The starting design is a three-helix minibinder of 67 residues, set against a flavodoxin-like domain-containing protein from a Clostridiales bacterium. No experiment stands behind the structures or binding outcomes here; all are predictions.

Target: MKSVLIIYKSKTGFTKKYANWILEDVACNVATFDKVKKEDIDKHNIIVYGAGVHAGLIPGLKKIKKLVNFNDKKVLIFATGAAPNADEIVKPVIENNLADCISKVDFFYFESGINYENMGFFSRGLMKTFSKILNAKKDKTDAEKEMSTMIMTSYDNSKKEYVKPLTELLKEYQGK

Starting design: VSFFDFFGPGDRDFVRAMLEVLRRRVKDPREFRILERNLLRFARDGSESSKRTFEAFMLDFFFSSSS

This is the structural model for those sequences.
């Protein structure tokens, strides 16, 4: 059975949750992005890297591309993001991050959510800016007022079932 | 209904204010360039696709714990 290493870059967010759901279904070793070394990677046949989308980028991917020879390892990449899994979300992420290696990896996008408590400082700054924009508009509608409130609401649309295409593919690769 | 449903292409005040937010808050040049490009694409063509892309990348940058 081929060995699997999951590497994830996450503080306390949705990417860690998805990594843990994969671990429940597939025998894997785990490392955090900040601690992973080439020695750890060299010991495994299959590498899974997960990170949350940040401004359309997959953080840490430059280091992963340096540490992992995509010709020698089976590589799976997953990205988590607040938006639903749709082409207008996934295609730009692929283009921004994976254009040079998409034929060598299996890529997955997992819908997650928004947690304003972890980003409260940034949320307040954005609210101040958008309140200024909305206050400059004449004749604001009730829907515009409600929208300002809605952008502050935390939500979690992550689901364990979303990892199934990845975990099924991992099991296939492990048995070969 | 999303927040960006209330701002459309040709809304120069929205685009200008959003660029100001990006200049002040986005320190990584690659992140800034991607967010700026998607903002201007939405401002230019107003498609639902460009709006959803820009919204998603902004939400992930500012409000998501996915990073």
């Amino acid at each position: 059975m081929k060995s699997v290493l999951i590497i994830y870059k996450s503080k306390t967010g949705f990417t860690k949750k998805y990594a843990n759901w994969i671990l429940e279904d597939v025998a894997c070793n785990v490392a955090t992005f900040d601690k992973v070394k080439k020695e750890d990677i060299d010991k495994h046949n299959i590498i899974v890297y997960g990170a949350g989308v940040h401004a359309g980028l997959i953080p840490g991917l430059k280091k992963i591309k340096k540490l992992v020879n995509f010709n020698d390892k089976k590589v799976l990449i997953f990205a988590t993001g607040a938006a639903p899994n749709a082409d207008e979300i996934v295609k730009p992420v692929i283009e921004n991050n994976l254009a040079d290696c998409i034929s060598k990896v299996d890529f997955f996008y997992f819908e997650s959510g928004i947690n304003y408590e972890n980003m409260g400082f940034f949320s307040r700054g954005l609210m101040k800016t958008f309140s200024k924009i909305l206050n400059a508009k004449k004749d604001k509608t009730d829907a515009e007022k409600e929208m300002s409130t809605m952008i502050m609401t935390s939500y979690d649309n992550s689901k364990k079932e979303y990892v199934k295409p990845l975990t099924e593919l991992l099991k296939e690769y492990q048995g070969k | 209904v999303s927040f960006f449903d209330f701002f459309g292409p040709g809304d120069r005040d929205f685009v200008r204010a959003m660029l100001e937010v990006l200049r002040r808050r986005v320190k990584d040049p690659r992140e800034f360039r991607i967010l700026e490009r998607n903002l201007l694409r939405f401002a230019r063509d107003g498609s639902e696709s460009s709006k959803r892309t820009f919204e998603a990348f902004m939400l992930d940058f500012f409000f998501s714990s996915s990073s």

The binder's phenylalanine-rich opening loop and first helix cover the target's helical face around Phe130, Ile133 and Leu134. Its second helix rests on target Ala55 and Leu57, while its third runs from target Glu88 past Ala82 to Ile114 and Leu126. Each round mutates the incumbent, the best design so far.

The R30H, R52Y form of the binder is predicted to grip the target less tightly. His30 still lies on target Leu57. Tyr52 reaches target Pro84 and Ile89 but gives up arginine's salt bridge to Glu88, a charge pairing that the extra packing may not repay.

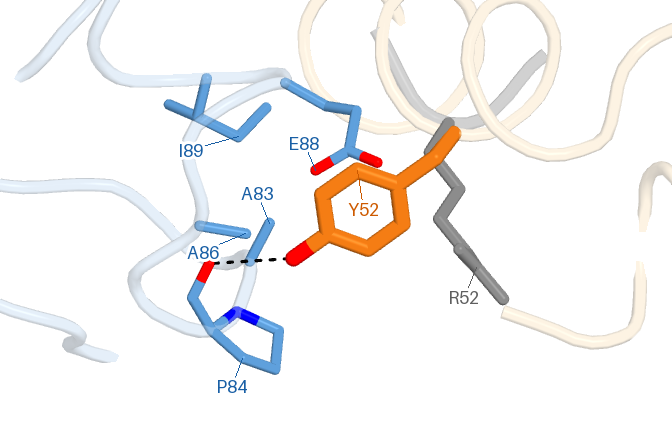
R52Y near target Pro84, Glu88 and Ile89, with the old side chain gray, the new one orange and the target blue. In every panel, a dashed line is a polar contact in that particular model; the text counts only contacts that most of the models share.

F3L with F61H leaves the modelled hold looser than the incumbent's. Leu3 keeps target Phe130 but trades Met147 and Ile151 for Met127 and Met150. His61 adds a hydrogen bond to target His54, while binder Phe6 loses its backbone bond to target Lys137. Either mutation could be responsible.

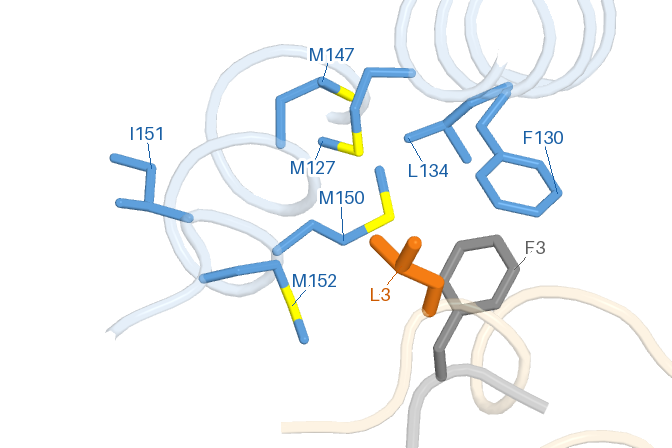
F3L among target Met127, Phe130, Met147 and Met150.

After F63L and S66Q, predicted binding is reduced. The pose shifts, and Leu63 keeps target Ile114 and finds Met119 but leaves Tyr116, Ser123 and Leu126, suggesting that a ring fills this hollow better. Gln66, like the serine, finds no lasting partner.

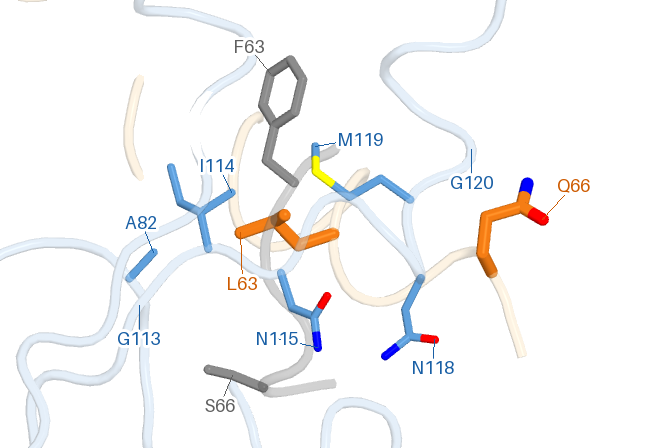
F63L and S66Q with target Ile114, Asn115 and Met119.

The binder with D60E and F63Y is predicted to underperform the incumbent badly, and cannot be placed reliably. Asp60 had fitted against target Val53 and Gly81, hydrogen-bonding to the Ala82 backbone. Glutamate may be too long there, though the hydroxyl added at binder position 63 could also contribute.

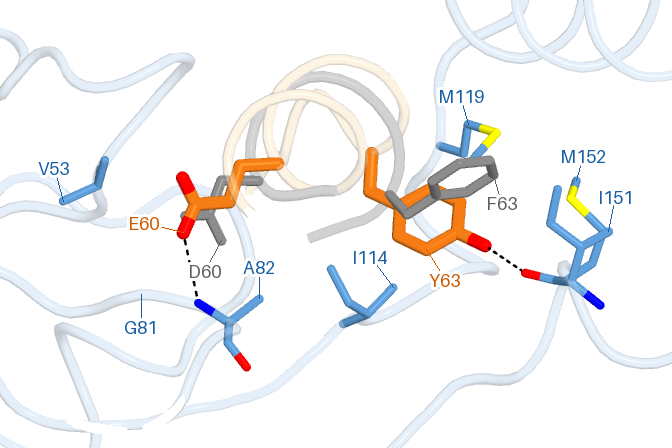
D60E and F63Y with target Val53, Ala82 and Ile114.

The F7L, F63Y form is expected to grip about as tightly as the incumbent, which stays. Leu7 moves from target Ile133 and Leu134 to Phe130. Tyr63 keeps target Ile114, reaches Thr12 and Phe14, and bonds to the Asn115 backbone. Its tolerance here points to D60E as the previous round's problem.

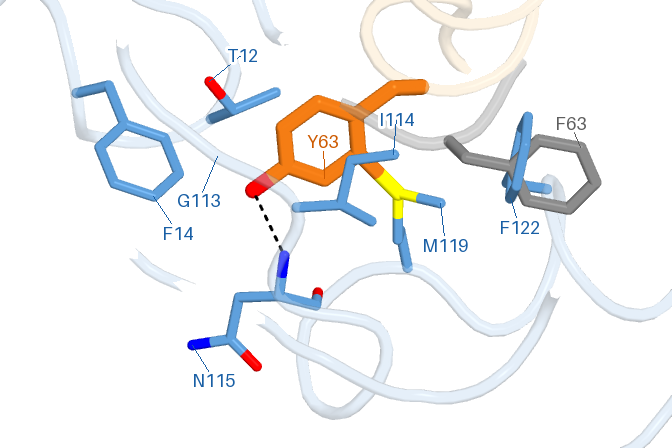
F63Y beside target Thr12, Phe14, Ile114 and Asn115.

S2I with F57T leaves the predicted hold far looser, with no dependable pose. Binder Ser2 only grazed the target, whereas Phe57 spanned target Ala55, Gly56, Pro92 and Val93. A small, polar threonine probably cannot fill that space.

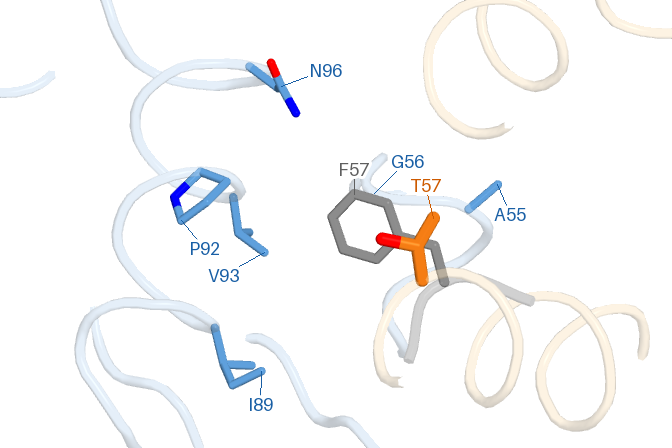
F57T with target Ala55, Gly56, Pro92 and Val93.

Following M18D and I34L, computed binding falls steeply and the placement becomes uncertain. Binder Met18 had lain on target Phe130, and binder Ile34 on target Leu57. Burying a carboxylate against an aromatic ring seems the costlier change.

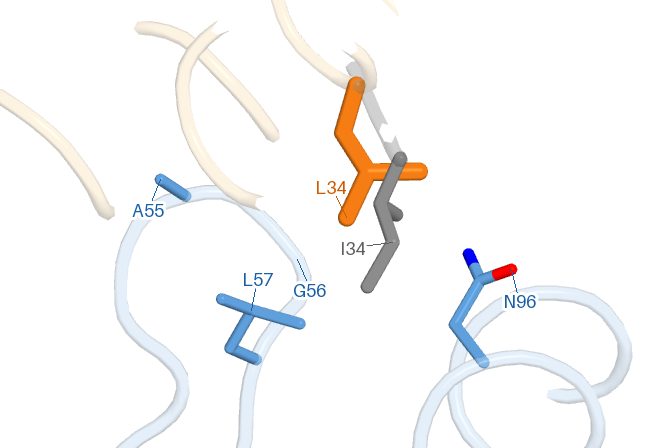
I34L near target Leu57 and Asn96.

The binder with F14M and L35F falls short of the incumbent in the prediction. Met14 slips from target Phe130 to Ile133, and binder Phe4 also loses that ring, while the bulkier Phe35 still meets only target Ala55. Thinner cover over target Phe130 may explain it.

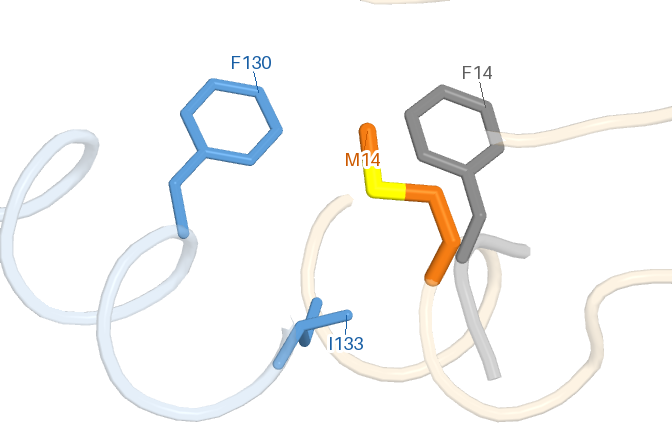
F14M beside target Phe130 and Ile133.

The R30W, E31K form is modelled as gripping less tightly. Trp30 stays on target Leu57, and Lys31 keeps target Ala55 while adding Leu57. The contacts offer no clear explanation.

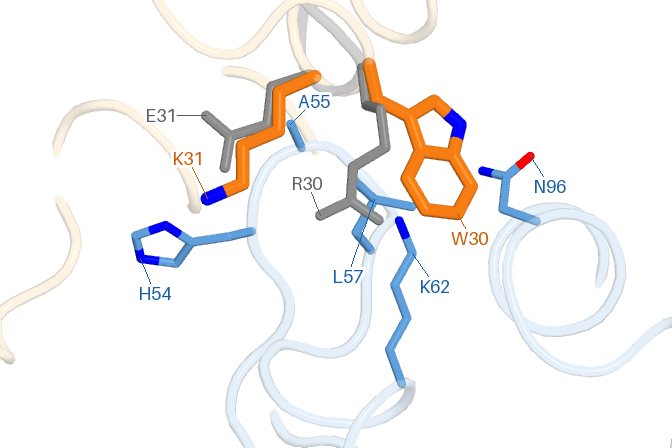
R30W and E31K near target His54, Ala55 and Leu57.

S49P with S66D leaves the predicted hold tighter, and this pair is carried forward. Pro49 packs against target Glu88, which serine merely brushed. Where Ser66 had no regular partner, Asp66 hydrogen-bonds to target Ser10 and Thr15 and to the backbone of Phe14 and Thr15. Flavodoxin folds typically cradle a phosphate in this loop, so a carboxylate plausibly suits it, though the proline may share the credit.

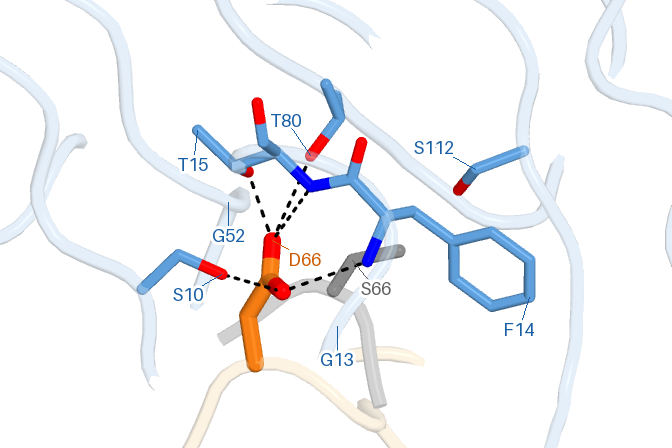
S66D at target Ser10, Gly13, Phe14 and Thr15.

With F6V and P49H, predicted binding drops below the new incumbent's. His49 still meets target Glu88, but Val6 loses target Leu134 and the backbone bond to Lys137. Both the shorter side chain and the loss of proline's rigidity could matter.

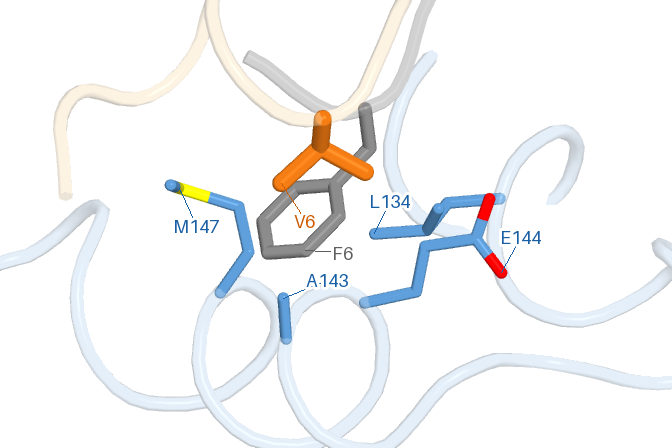
F6V among target Leu134, Ala143, Glu144 and Met147.

The binder with F7I and D66W is computed to trail the incumbent by a wide margin. Ile7 loses phenylalanine's contacts with target Ile133, Leu134 and Lys137. Trp66 lies on target His54, abandoning the whole hydrogen-bond network around Thr15, presumably because a large neutral ring cannot stand in for a compact anion.

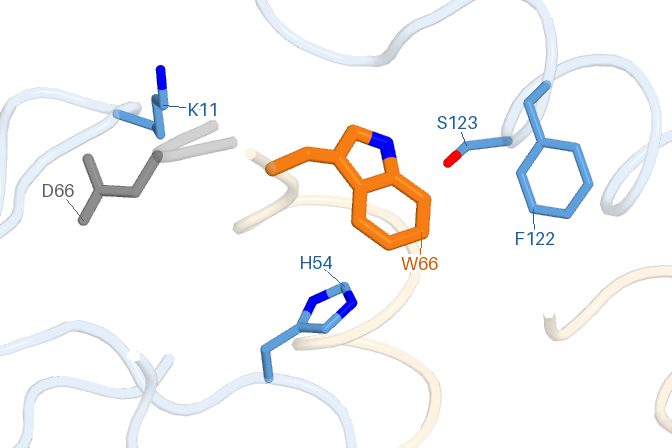
D66W with target Lys11, His54 and Phe122, the old binder laid onto the new pose.

The F6L, E31G form is predicted to grip far less tightly. Leu6 keeps target Met147 and gains Met150, but leaves Leu134, Lys137, Ala143 and Glu144. Gly31 hardly reaches target Ala55, where glutamate had packed, and glycine may also destabilize the binder's second helix.

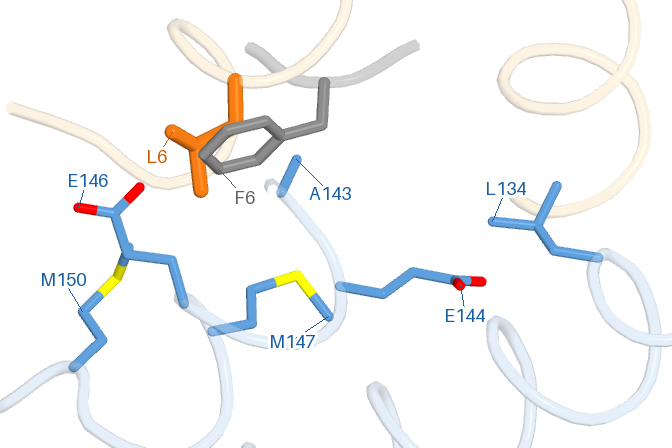
F6L with target Leu134, Ala143, Met147 and Met150.

D60G with S65V leaves the modelled hold much looser, and no convincing pose emerges. Binder Ser65 had only skimmed the target, but glycine removes the side chain that met target Val53 beside Ala82. Together with D60E, this suggests that aspartate's particular size and chemistry matter.

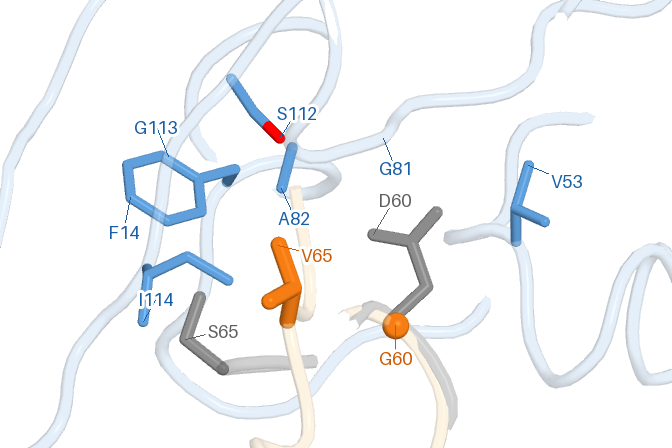
D60G and S65V near target Phe14, Val53 and Ala82, the variant laid onto the earlier design's pose.

After F3L and S65P, predicted binding improves, and both mutations join the incumbent. Leu3 exchanges target Leu134 for Met127 and Met150 while keeping Phe130, which binder Phe7 and Phe14 now also touch. Pro65 settles on target Gly13 and Phe14, perhaps steadying the binder's tail beside Asp66. F3L lost earlier alongside F61H, so its own contribution is unclear.

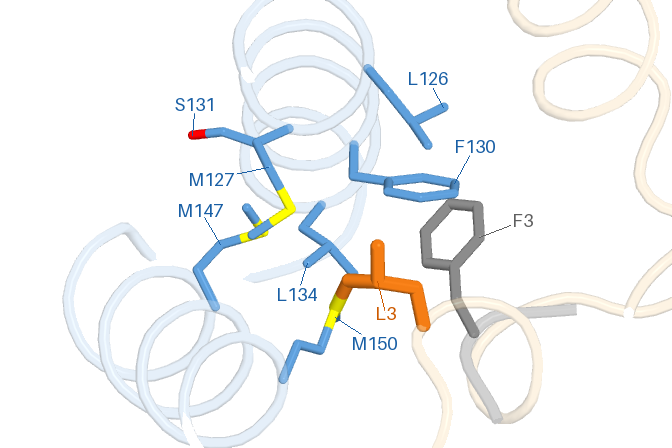
F3L beside target Met127, Phe130, Leu134 and Met150.

The binder with E31M and I34Y is expected to underperform the incumbent heavily. Met31 moves from target Ala55 to Pro92, and Tyr34 from target Leu57 and Asn96 to Ala86, Glu88 and Ile89. Binder Asp60 also loses target Val53, so the new residues appear to dislodge the binder from its seat.

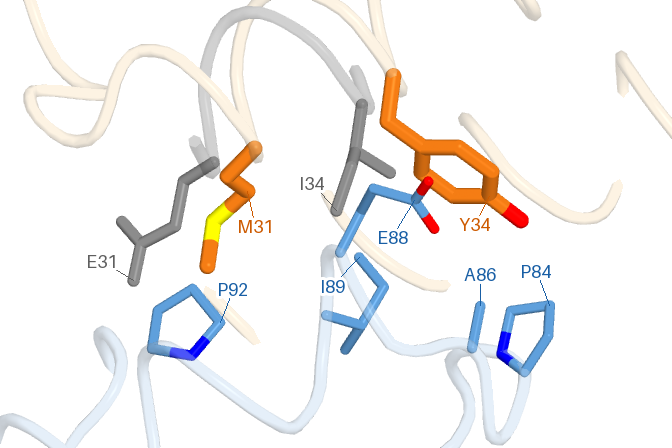
E31M and I34Y near target Glu88, Ile89 and Pro92, the old binder laid onto the new pose.

The I34V, F61H form grips far less tightly in the model. The shorter Val34 keeps target Leu57 but loses Asn96, and binder Phe7 and Phe14 come off target Phe130. His61 again hydrogen-bonds to target His54, and again the pair loses, hinting that this bond is a poor exchange for a hydrophobic ring.

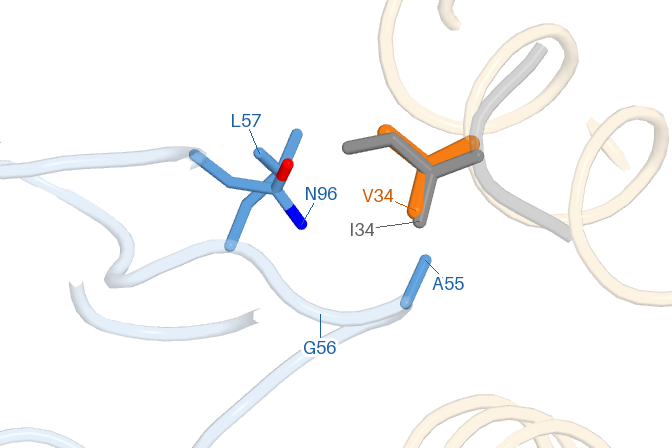
I34V with target Leu57 and Asn96.

L3F with D66S, restoring the starting residues at both positions, leaves the predicted hold far looser. Phe3 leaves target Met127 and Phe130 for Leu134. Ser66 just grazes target Gly52, losing aspartate's bonds to Ser10, Phe14, Thr15 and Thr80. The two prolines evidently cannot sustain the gain by themselves.

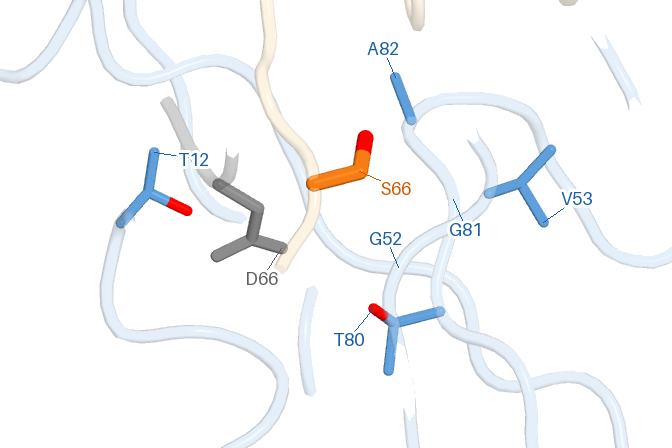
D66S near target Gly52 and Thr80, the old binder laid onto the new pose.

The best design carries F3L, S49P, S65P and S66D. It is predicted to bind far better than the start, with a confidently modelled interface.

Final design: VSLFDFFGPGDRDFVRAMLEVLRRRVKDPREFRILERNLLRFARDGSEPSKRTFEAFMLDFFFSPDS

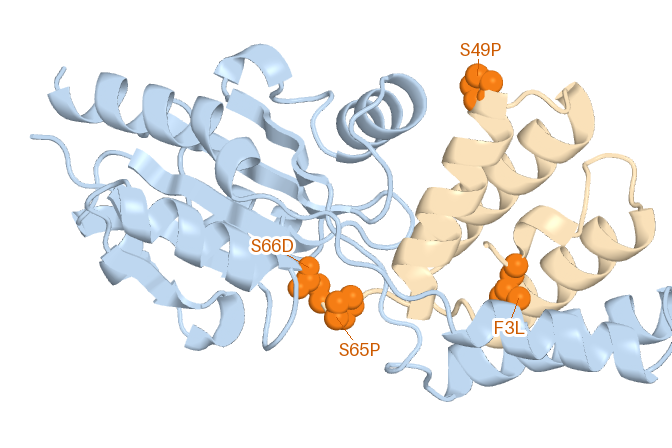
The final complex, target pale blue and binder pale orange, with side chains that differ from the start as orange spheres.

For this target, the predictions favor a broad hydrophobic interface anchored by short acidic side chains. Binder Asp66 supplies hydrogen bonds to the target's Ser10 to Thr15 loop, and binder Asp60 bonds to the target's Ala82 backbone. Binder Leu3, Phe4, Phe7, Phe14 and Met18 cover target Phe130, with Phe6 alongside. Rings are favored at binder position 57 over target Pro92 and Val93, at 61 on target His54, and at 63 on target Ile114, where tyrosine also appears acceptable. Binder Ile34 suits target Leu57 and Asn96, binder Arg52 pairs with target Glu88, and prolines fit at binder positions 49 and 65.

The predictions argue against replacing either aspartate, burying charge against target Phe130, shrinking binder Phe6 or Phe57, reshaping binder Ile34, or putting glycine into the contacting helices. Because every mutation came with a partner, each preference for a single residue remains an inference.